Scientist: The target is a cysteine methyltransferase from Sphingobacteriales, possibly just one domain of it: MPKESPNLAKDFYTIVYEIVEQIPFGRVTTYGAIANAIGSKKSSRLVGIAMNHSHEIAPNLPAHRVVNRSGILTGQHHFLGEKSMIKLLTDEGLTIENNHVQQFEHIFWDPLNEL

The starting nanobody is: QVQLVESGGGLVQAGGSLRLSCAVSGRTSSVEAMGWFRQAPGKEREFVAGIGWSGILTYVADSAKGRFTISRDNAKNSVYLQMDSLKPEDTALYYCAAIVRGRTGKITDPSTYAYWGQGTQVTVSS

A model of the two together, with the target as the first chain:
């Protein structure tokens, strides 16, 4: 019988989700900025994986506030609930054009410098 | 806990101007966005204008576009609503409200806002 394997990434997911909970309303951060704040700049891909799993593990997390380094909504296909990632961001007052957050430099939140 | 106190309301002639102020105190670092709402007698509370933490991104309801401007002065912990070209239809009790850390939702929805002032009356006579 197959055994449930331990999730060796659980401590990493917890740290990522704790940072994501702190992203202010109407602001966004990036996978790379989160990785940098954890002290592991090369882990931005792992942050992306943790964010993909957040929709199941932590469904109330403001996952919509995490975008790529260019302000593009690369995670939007993981939003399977009632509201799309675009809708969640525009509800908070952001403008999205061509999957790109407008005025990104003005709304960017860097957890290393602002947490 | 956050406290909000509106001021600047009053009686004004149609076509005139008023500037409302909202002083924010308490745990002001938890405030992530601010809004102005209004309620006329017998009507539902409606969104007027909202402003994000940076003060750059603002929203104004269609009924007030081109006439009202929202602004924020973080050094003074204050939010302002400049109301120009006032009409009798603008007569209402005006509330400021705050969105705090941990909230999601629509900037136009009263349920997104955790803290509310007691309101300041604006009366526009013809």
């Amino acid at each position: 019988m197959p055994k449930e394997s331990p999730n060796l990434a659980k401590d990493f997911y917890t740290i990522v989700y704790e940072i994501v909970e702190q992203i202010p309303f109407g602001r966004v951060t990036t996978y790379g900025a989160i990785a940098n704040a954890i002290g592991s700049k090369k882990s931005s891909r792992l942050v992306g994986i943790a964010m993909n799993h957040s929709h199941e593990i932590a469904p109330n997390l403001p996952a919509h506030r995490v975008v790529n380094r260019s302000g593009i909504l690369t995670g939007q296909h993981h939003f399977l609930g009632e509201k799309s990632m675009i809708k969640l961001l525009t509800d908070e007052g952001l403008t999205i054009e061509n999957n790109h957050v407008q005025q990104f430099e003005h709304i960017f939140w860097d957890p290393l410098n602002e947490l | 806990q956050v406290q909000l106190v509106e001021s600047g309301g009053g009686l004004v002639q149609a076509g005139g101007s008023l500037r409302l102020s909202c002083a924010v105190s308490g745990r002001t670092s938890s405030v992530e966005a601010m809004g102005w709402f209004r309620q006329a007698p017998g009507k539902e509370r409606e969104f007027v204008a909202g402003i994000g933490w940076s003060g750059i991104l603002t929203y104004v309801a269609d009924s007030a576009k081109g006439r009202f401007t929202i602004s924020r002065d973080n050094a003074k912990n204050s939010v302002y609503l400049q109301m120009d070209s006032l009409k009798p239809e603008d007569t209402a009790l005006y509330y400021c409200a705050a969105i705090v850390r941990g909230r999601t939702g629509k900037i136009t929805d009263p349920s997104t806002y955790a803290y509310w002032g007691q309101g300041t009356q604006v009366t526009v006579s013809s």

Where does it sit?

Colleague: Its CDR loops cover the target loop bearing Pro24, Phe25 and Arg27, and reach Arg65, Asp91, Gly93, His106 and Ile107. Numbering is sequential along each chain, without an antibody scheme. All structures and outcomes here are computed predictions, not measurements.

Scientist: What does glycine in place of the binder's Glu32 do? That CDR1 glutamate lies against target Pro24 and hydrogen-bonds to the Phe25 backbone.

Colleague: The mutant is expected to be a much weaker binder, with no reliable placement on the target. Glycine has no side chain, so it probably gives up both contacts and loosens the loop.

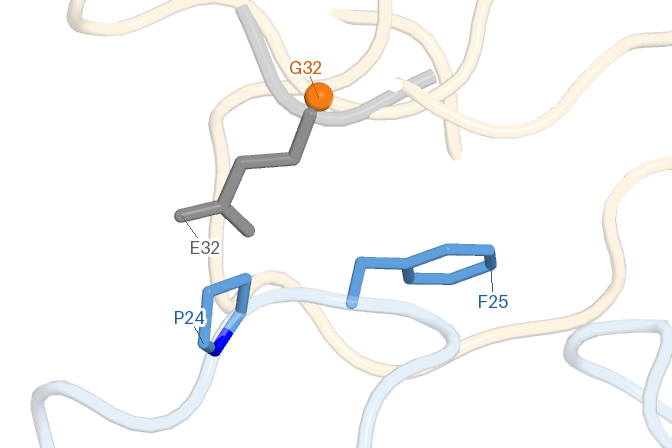
Glycine in place of Glu32, overlaid on the parent pose near Pro24 and Phe25, with the old side chain gray, the new residue orange and the target blue. These views use one predicted model apiece and draw its polar contacts as dashes; the text counts only contacts that most of the models share.

Scientist: And leucine in place of the binder's Ile107, in CDR3? Isoleucine touches target Phe25 and makes a backbone-to-backbone hydrogen bond with Asp91.

Colleague: That is predicted to be very helpful, and the mutant becomes the parent sequence, the one later changes build on. Leucine keeps the same contacts, so they don't explain the gain. Branching farther from the backbone may simply fit better.

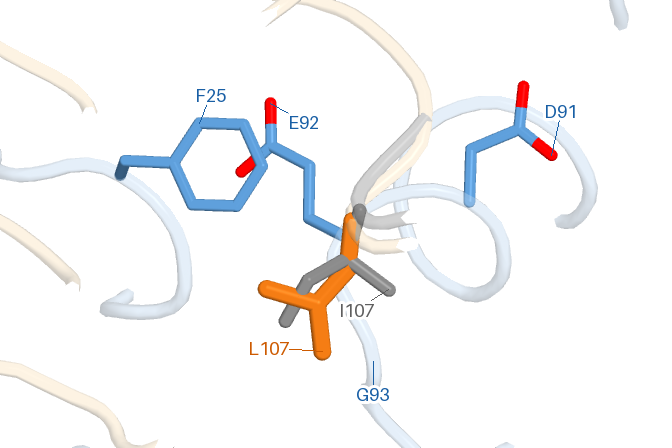
Leucine in place of Ile107, beside target Phe25 and Asp91.

Scientist: CDR3's Thr104 only brushes target Phe25, Pro62, His64, Arg65 and Glu92. What about glutamate there?

Colleague: We should expect a weaker binder, so threonine stays. Glutamate rests on Pro62, but may bring its charge uncomfortably close to Glu92 or lose contact with water.

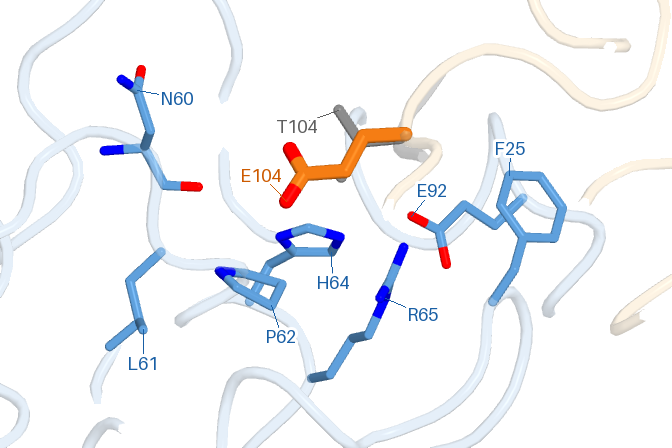
Glutamate in place of Thr104, near target Pro62, His64, Arg65 and Glu92.

Scientist: How about valine in place of Ala33, a CDR1 residue at the edge of target Phe25?

Colleague: This change is predicted to be helpful and is kept. Valine sits against Phe25, and the binder's Leu107 gains contact with Glu92. The two extra methyl groups probably fill space beside the aromatic ring.

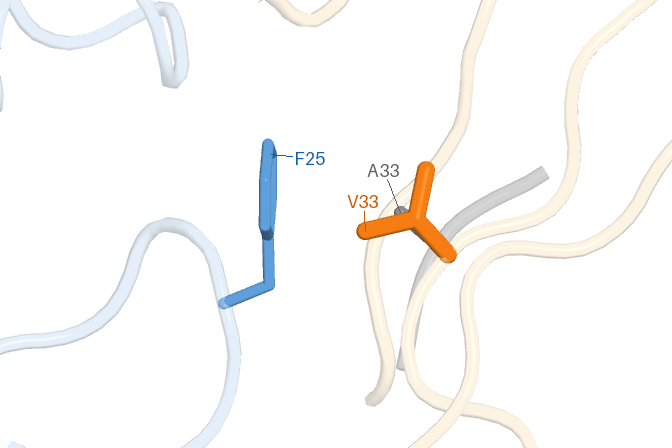
Valine in place of Ala33, beside target Phe25.

Scientist: The binder's Thr104 now leans on target His64. What happens with lysine in its place?

Colleague: The prediction is a weaker binder, and the change is dropped. Lysine hydrogen-bonds to the Asn60 backbone and touches Pro62 and His64, so added contacts are no guarantee. Since both charges lose, I infer that this spot dislikes long, charged side chains.

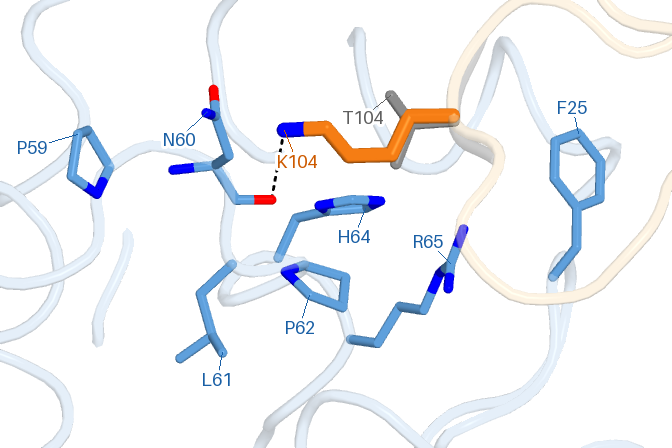
Lysine in place of Thr104, near target Asn60, Pro62 and His64.

Scientist: What about aspartate in place of the binder's Leu107, which touches target Phe25 and Glu92 and bonds to Asp91 through the backbone?

Colleague: It is predicted to be very harmful, leaving no dependable pose. Aspartate would remove hydrophobic cover from Phe25 and set a negative charge beside two acidic residues, either of which could explain it.

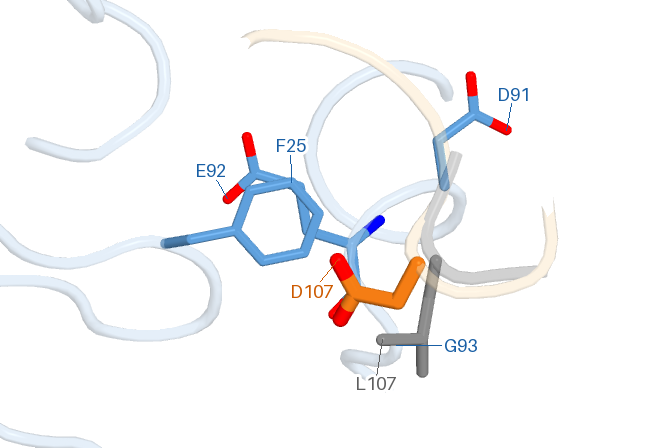
Aspartate in place of Leu107, overlaid on the parent pose near target Phe25, Asp91 and Glu92.

Scientist: Take lysine in place of Trp53, valine in place of Ile56 and asparagine in place of Arg101 together. In CDR2, Trp53 now just grazes target Pro24, Arg27 and Glu114, and Ile56 grazes His106. In CDR3, Arg101 hydrogen-bonds to Gln22.

Colleague: The set is predicted to be harmless but no help, so the parent sequence stands. Lys53 finds no lasting partner, Val56 still grazes His106, and Asn101 only skims Glu21 and Gln22. The lost contacts seem dispensable at this stage, unless the changes offset one another.

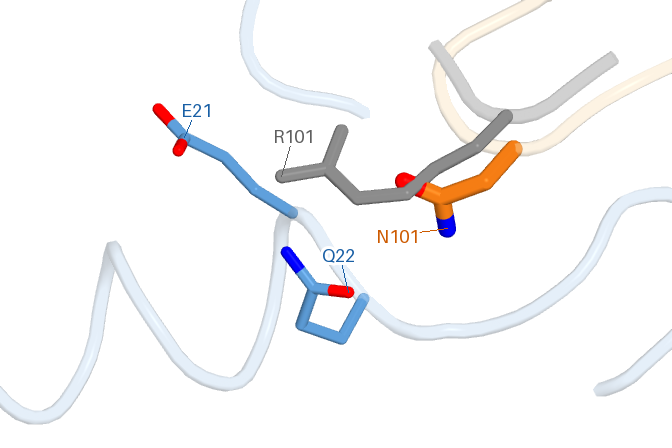
Asparagine in place of Arg101, near target Glu21 and Gln22.

Scientist: In CDR3, what about serine in place of Ile99, glutamate in place of Lys106 and tyrosine in place of Leu107? Ile99 and Leu107 both touch target Phe25, with Leu107 also meeting Asp91 and Glu92. Lys106 lies on Asp91, near the like-charged Lys87.

Colleague: That mutant is expected to be a far weaker binder, and its position becomes uncertain. Serine may uncover Phe25, tyrosine may crowd it, and glutamate may repel Asp91, but the blame can't be separated.

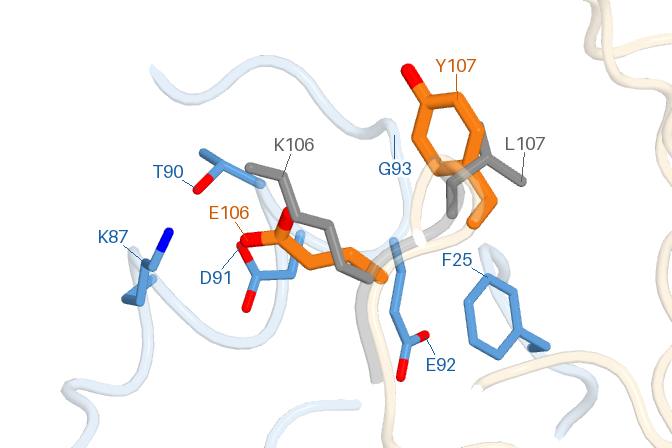
Tyrosine in place of Leu107 and glutamate in place of Lys106, overlaid on the parent pose near target Phe25, Lys87 and Asp91.

Scientist: And aspartate in place of the binder's Glu32, with its contacts to target Pro24 and the Phe25 backbone?

Colleague: A stronger binder is expected, and this becomes the parent sequence. Aspartate preserves both contacts and also nestles against Phe25. The binder's Arg101 shifts its hydrogen bond to the Gln22 backbone and gains Pro24. The shorter acid probably allows a closer fit while keeping the anchor that glycine lacks.

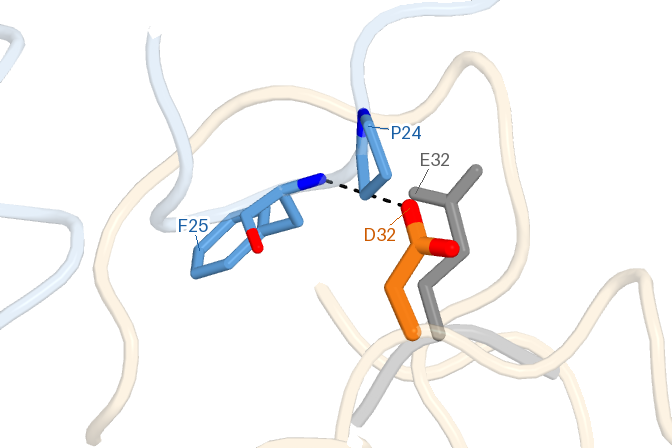
Aspartate in place of Glu32, beside target Pro24 and Phe25.

Scientist: Suppose CDR3 has glutamine in place of Arg101, tryptophan in place of Thr104 and glutamate in place of Lys106. The old residues meet target Gln22 and Pro24, His64, and Asp91, respectively.

Colleague: Together they are predicted to be very harmful, with no trustworthy pose. Tryptophan may be too bulky, and Glu106 could again repel Asp91, though neither change appears alone.

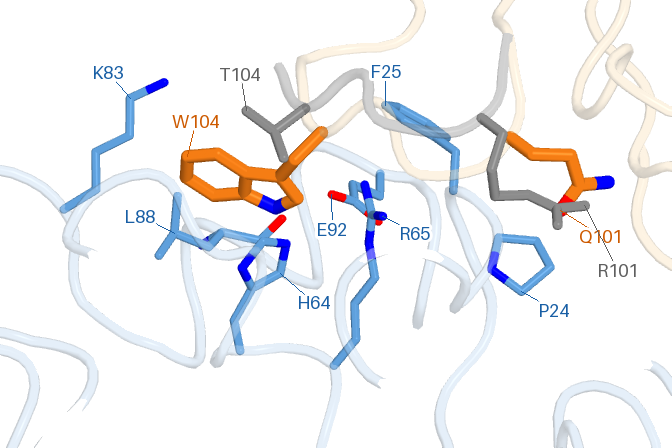
Tryptophan in place of Thr104 and glutamine in place of Arg101, overlaid on the parent pose near target Pro24, His64 and Arg65.

Scientist: Gly52 in CDR2 makes no consistent contact with the target. What does leucine do there?

Colleague: It is predicted to be harmless, with no clear gain, and isn't adopted. Leucine just reaches target Phe25, Gly26 and Arg27, suggesting there is room but little to grip.

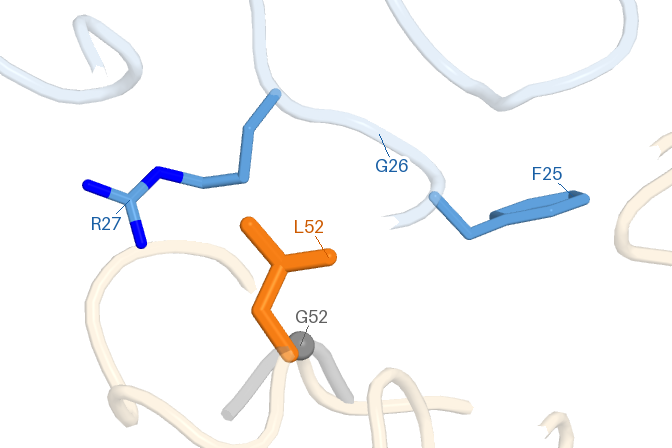
Leucine in place of Gly52, near target Phe25, Gly26 and Arg27.

Scientist: What if leucine in place of Gly52 comes with lysine in place of Leu57 and glutamate in place of Pro110? Leu57, in CDR2, touches target Ile107, while Gly52 and CDR3's Pro110 have no regular partner.

Colleague: This mutant is expected to be a stronger binder, and all three changes carry forward. Lys57 hydrogen-bonds to the Gly93 backbone. The binder's Ile56 now settles against Arg27 and Ile107 and gains a backbone hydrogen bond with His106. Leu52 still makes only glancing contact, and Glu110 none that lasts. CDR2 seems better seated, but no single change can take the credit.

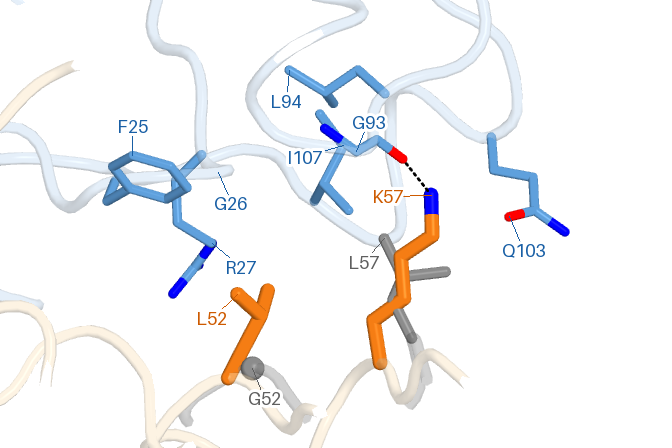
Lysine in place of Leu57 and leucine in place of Gly52, near target Phe25, Arg27, Gly93 and Ile107.

Scientist: How does leucine in place of Gly105 fare? That CDR3 glycine lightly touches target Phe25, Asp91 and Glu92.

Colleague: The prediction is a much weaker binder that finds no convincing pose. There may be no room for a side chain, or the loop may need a bend that only glycine makes easily.

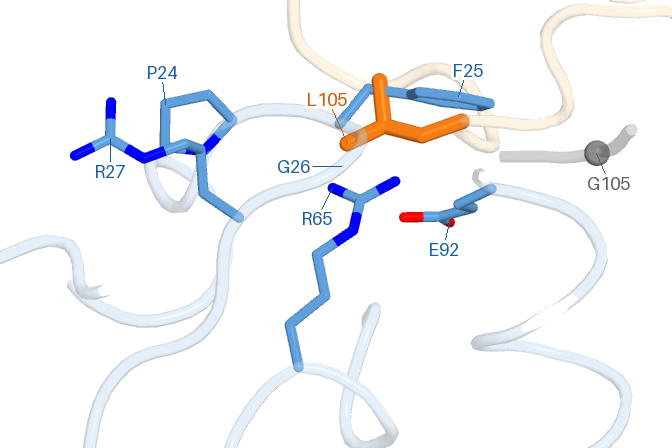
Leucine in place of Gly105, overlaid on the parent pose near target Phe25, Arg65 and Glu92.

Scientist: And proline in place of the binder's Ile99, which rests on target Phe25?

Colleague: It is predicted to be very harmful and is discarded. Proline still touches Phe25, and the binder even gains contacts with Pro62, Gly93 and Thr95. But Ile56 loses its hold on target Arg27, His106 and Ile107. Proline's rigid backbone may reshape CDR3 and tilt the nanobody.

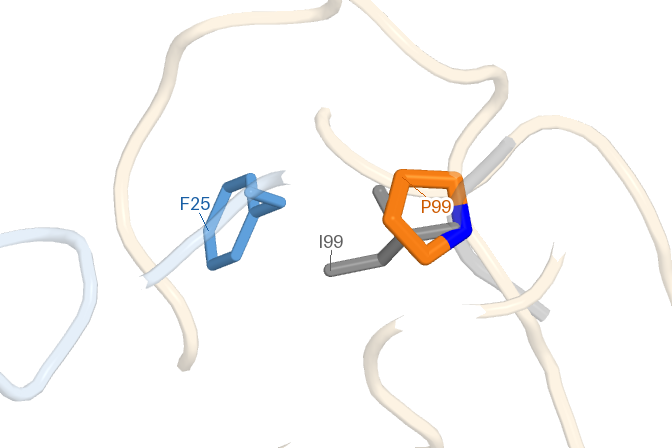
Proline in place of Ile99, beside target Phe25.

Scientist: What about threonine in place of Tyr59, serine in place of Thr104 and arginine in place of Gly105? CDR2's Tyr59 covers target Gly93, Thr104 touches His64, and Gly105 skims Phe25, Asp91 and Glu92.

Colleague: A far weaker binder is expected, with no credible placement. Losing Gly105 is a plausible cause, given the leucine result, although the other changes may contribute.

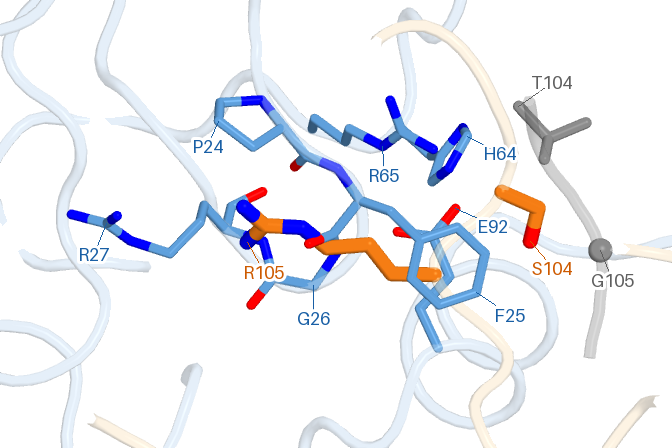
Serine in place of Thr104 and arginine in place of Gly105, overlaid on the parent pose near target Phe25, His64, Arg65 and Glu92.

Scientist: Which design comes out best overall?

Colleague: The one carrying Asp32, Val33, Leu52, Lys57, Leu107 and Glu110. It has a confidently modelled interface and is expected to be a much stronger binder than the starting nanobody: QVQLVESGGGLVQAGGSLRLSCAVSGRTSSVDVMGWFRQAPGKEREFVAGILWSGIKTYVADSAKGRFTISRDNAKNSVYLQMDSLKPEDTALYYCAAIVRGRTGKLTDESTYAYWGQGTQVTVSS

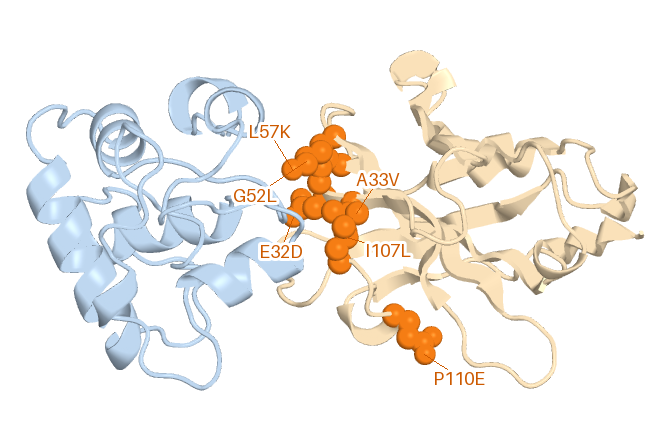
The final complex, with the target pale blue, the binder pale orange and side chains that differ from the start as orange spheres.

Scientist: So what does this target want from a binder?

Colleague: The predictions favor surrounding target Phe25 with aliphatic side chains, namely the binder's Val33, Ile99 and Leu107, with Thr112 alongside. They also favor a short acid at binder position 32 to bond to the Phe25 backbone. Backbone hydrogen bonds from binder Arg103 to target Arg65, and from Leu107 to Asp91, hold CDR3 in place. In CDR2, the favored arrangement puts Lys57 and Tyr59 at target Gly93, and Ile56 against Arg27, His106 and Ile107.

On the binder, the predictions favor keeping threonine at 104 and glycine at 105, and avoiding glycine at 32, proline at 99, long charged residues at 104 and aspartate at 107. Glutamate at 106 is also suspect, though it appears only alongside other changes.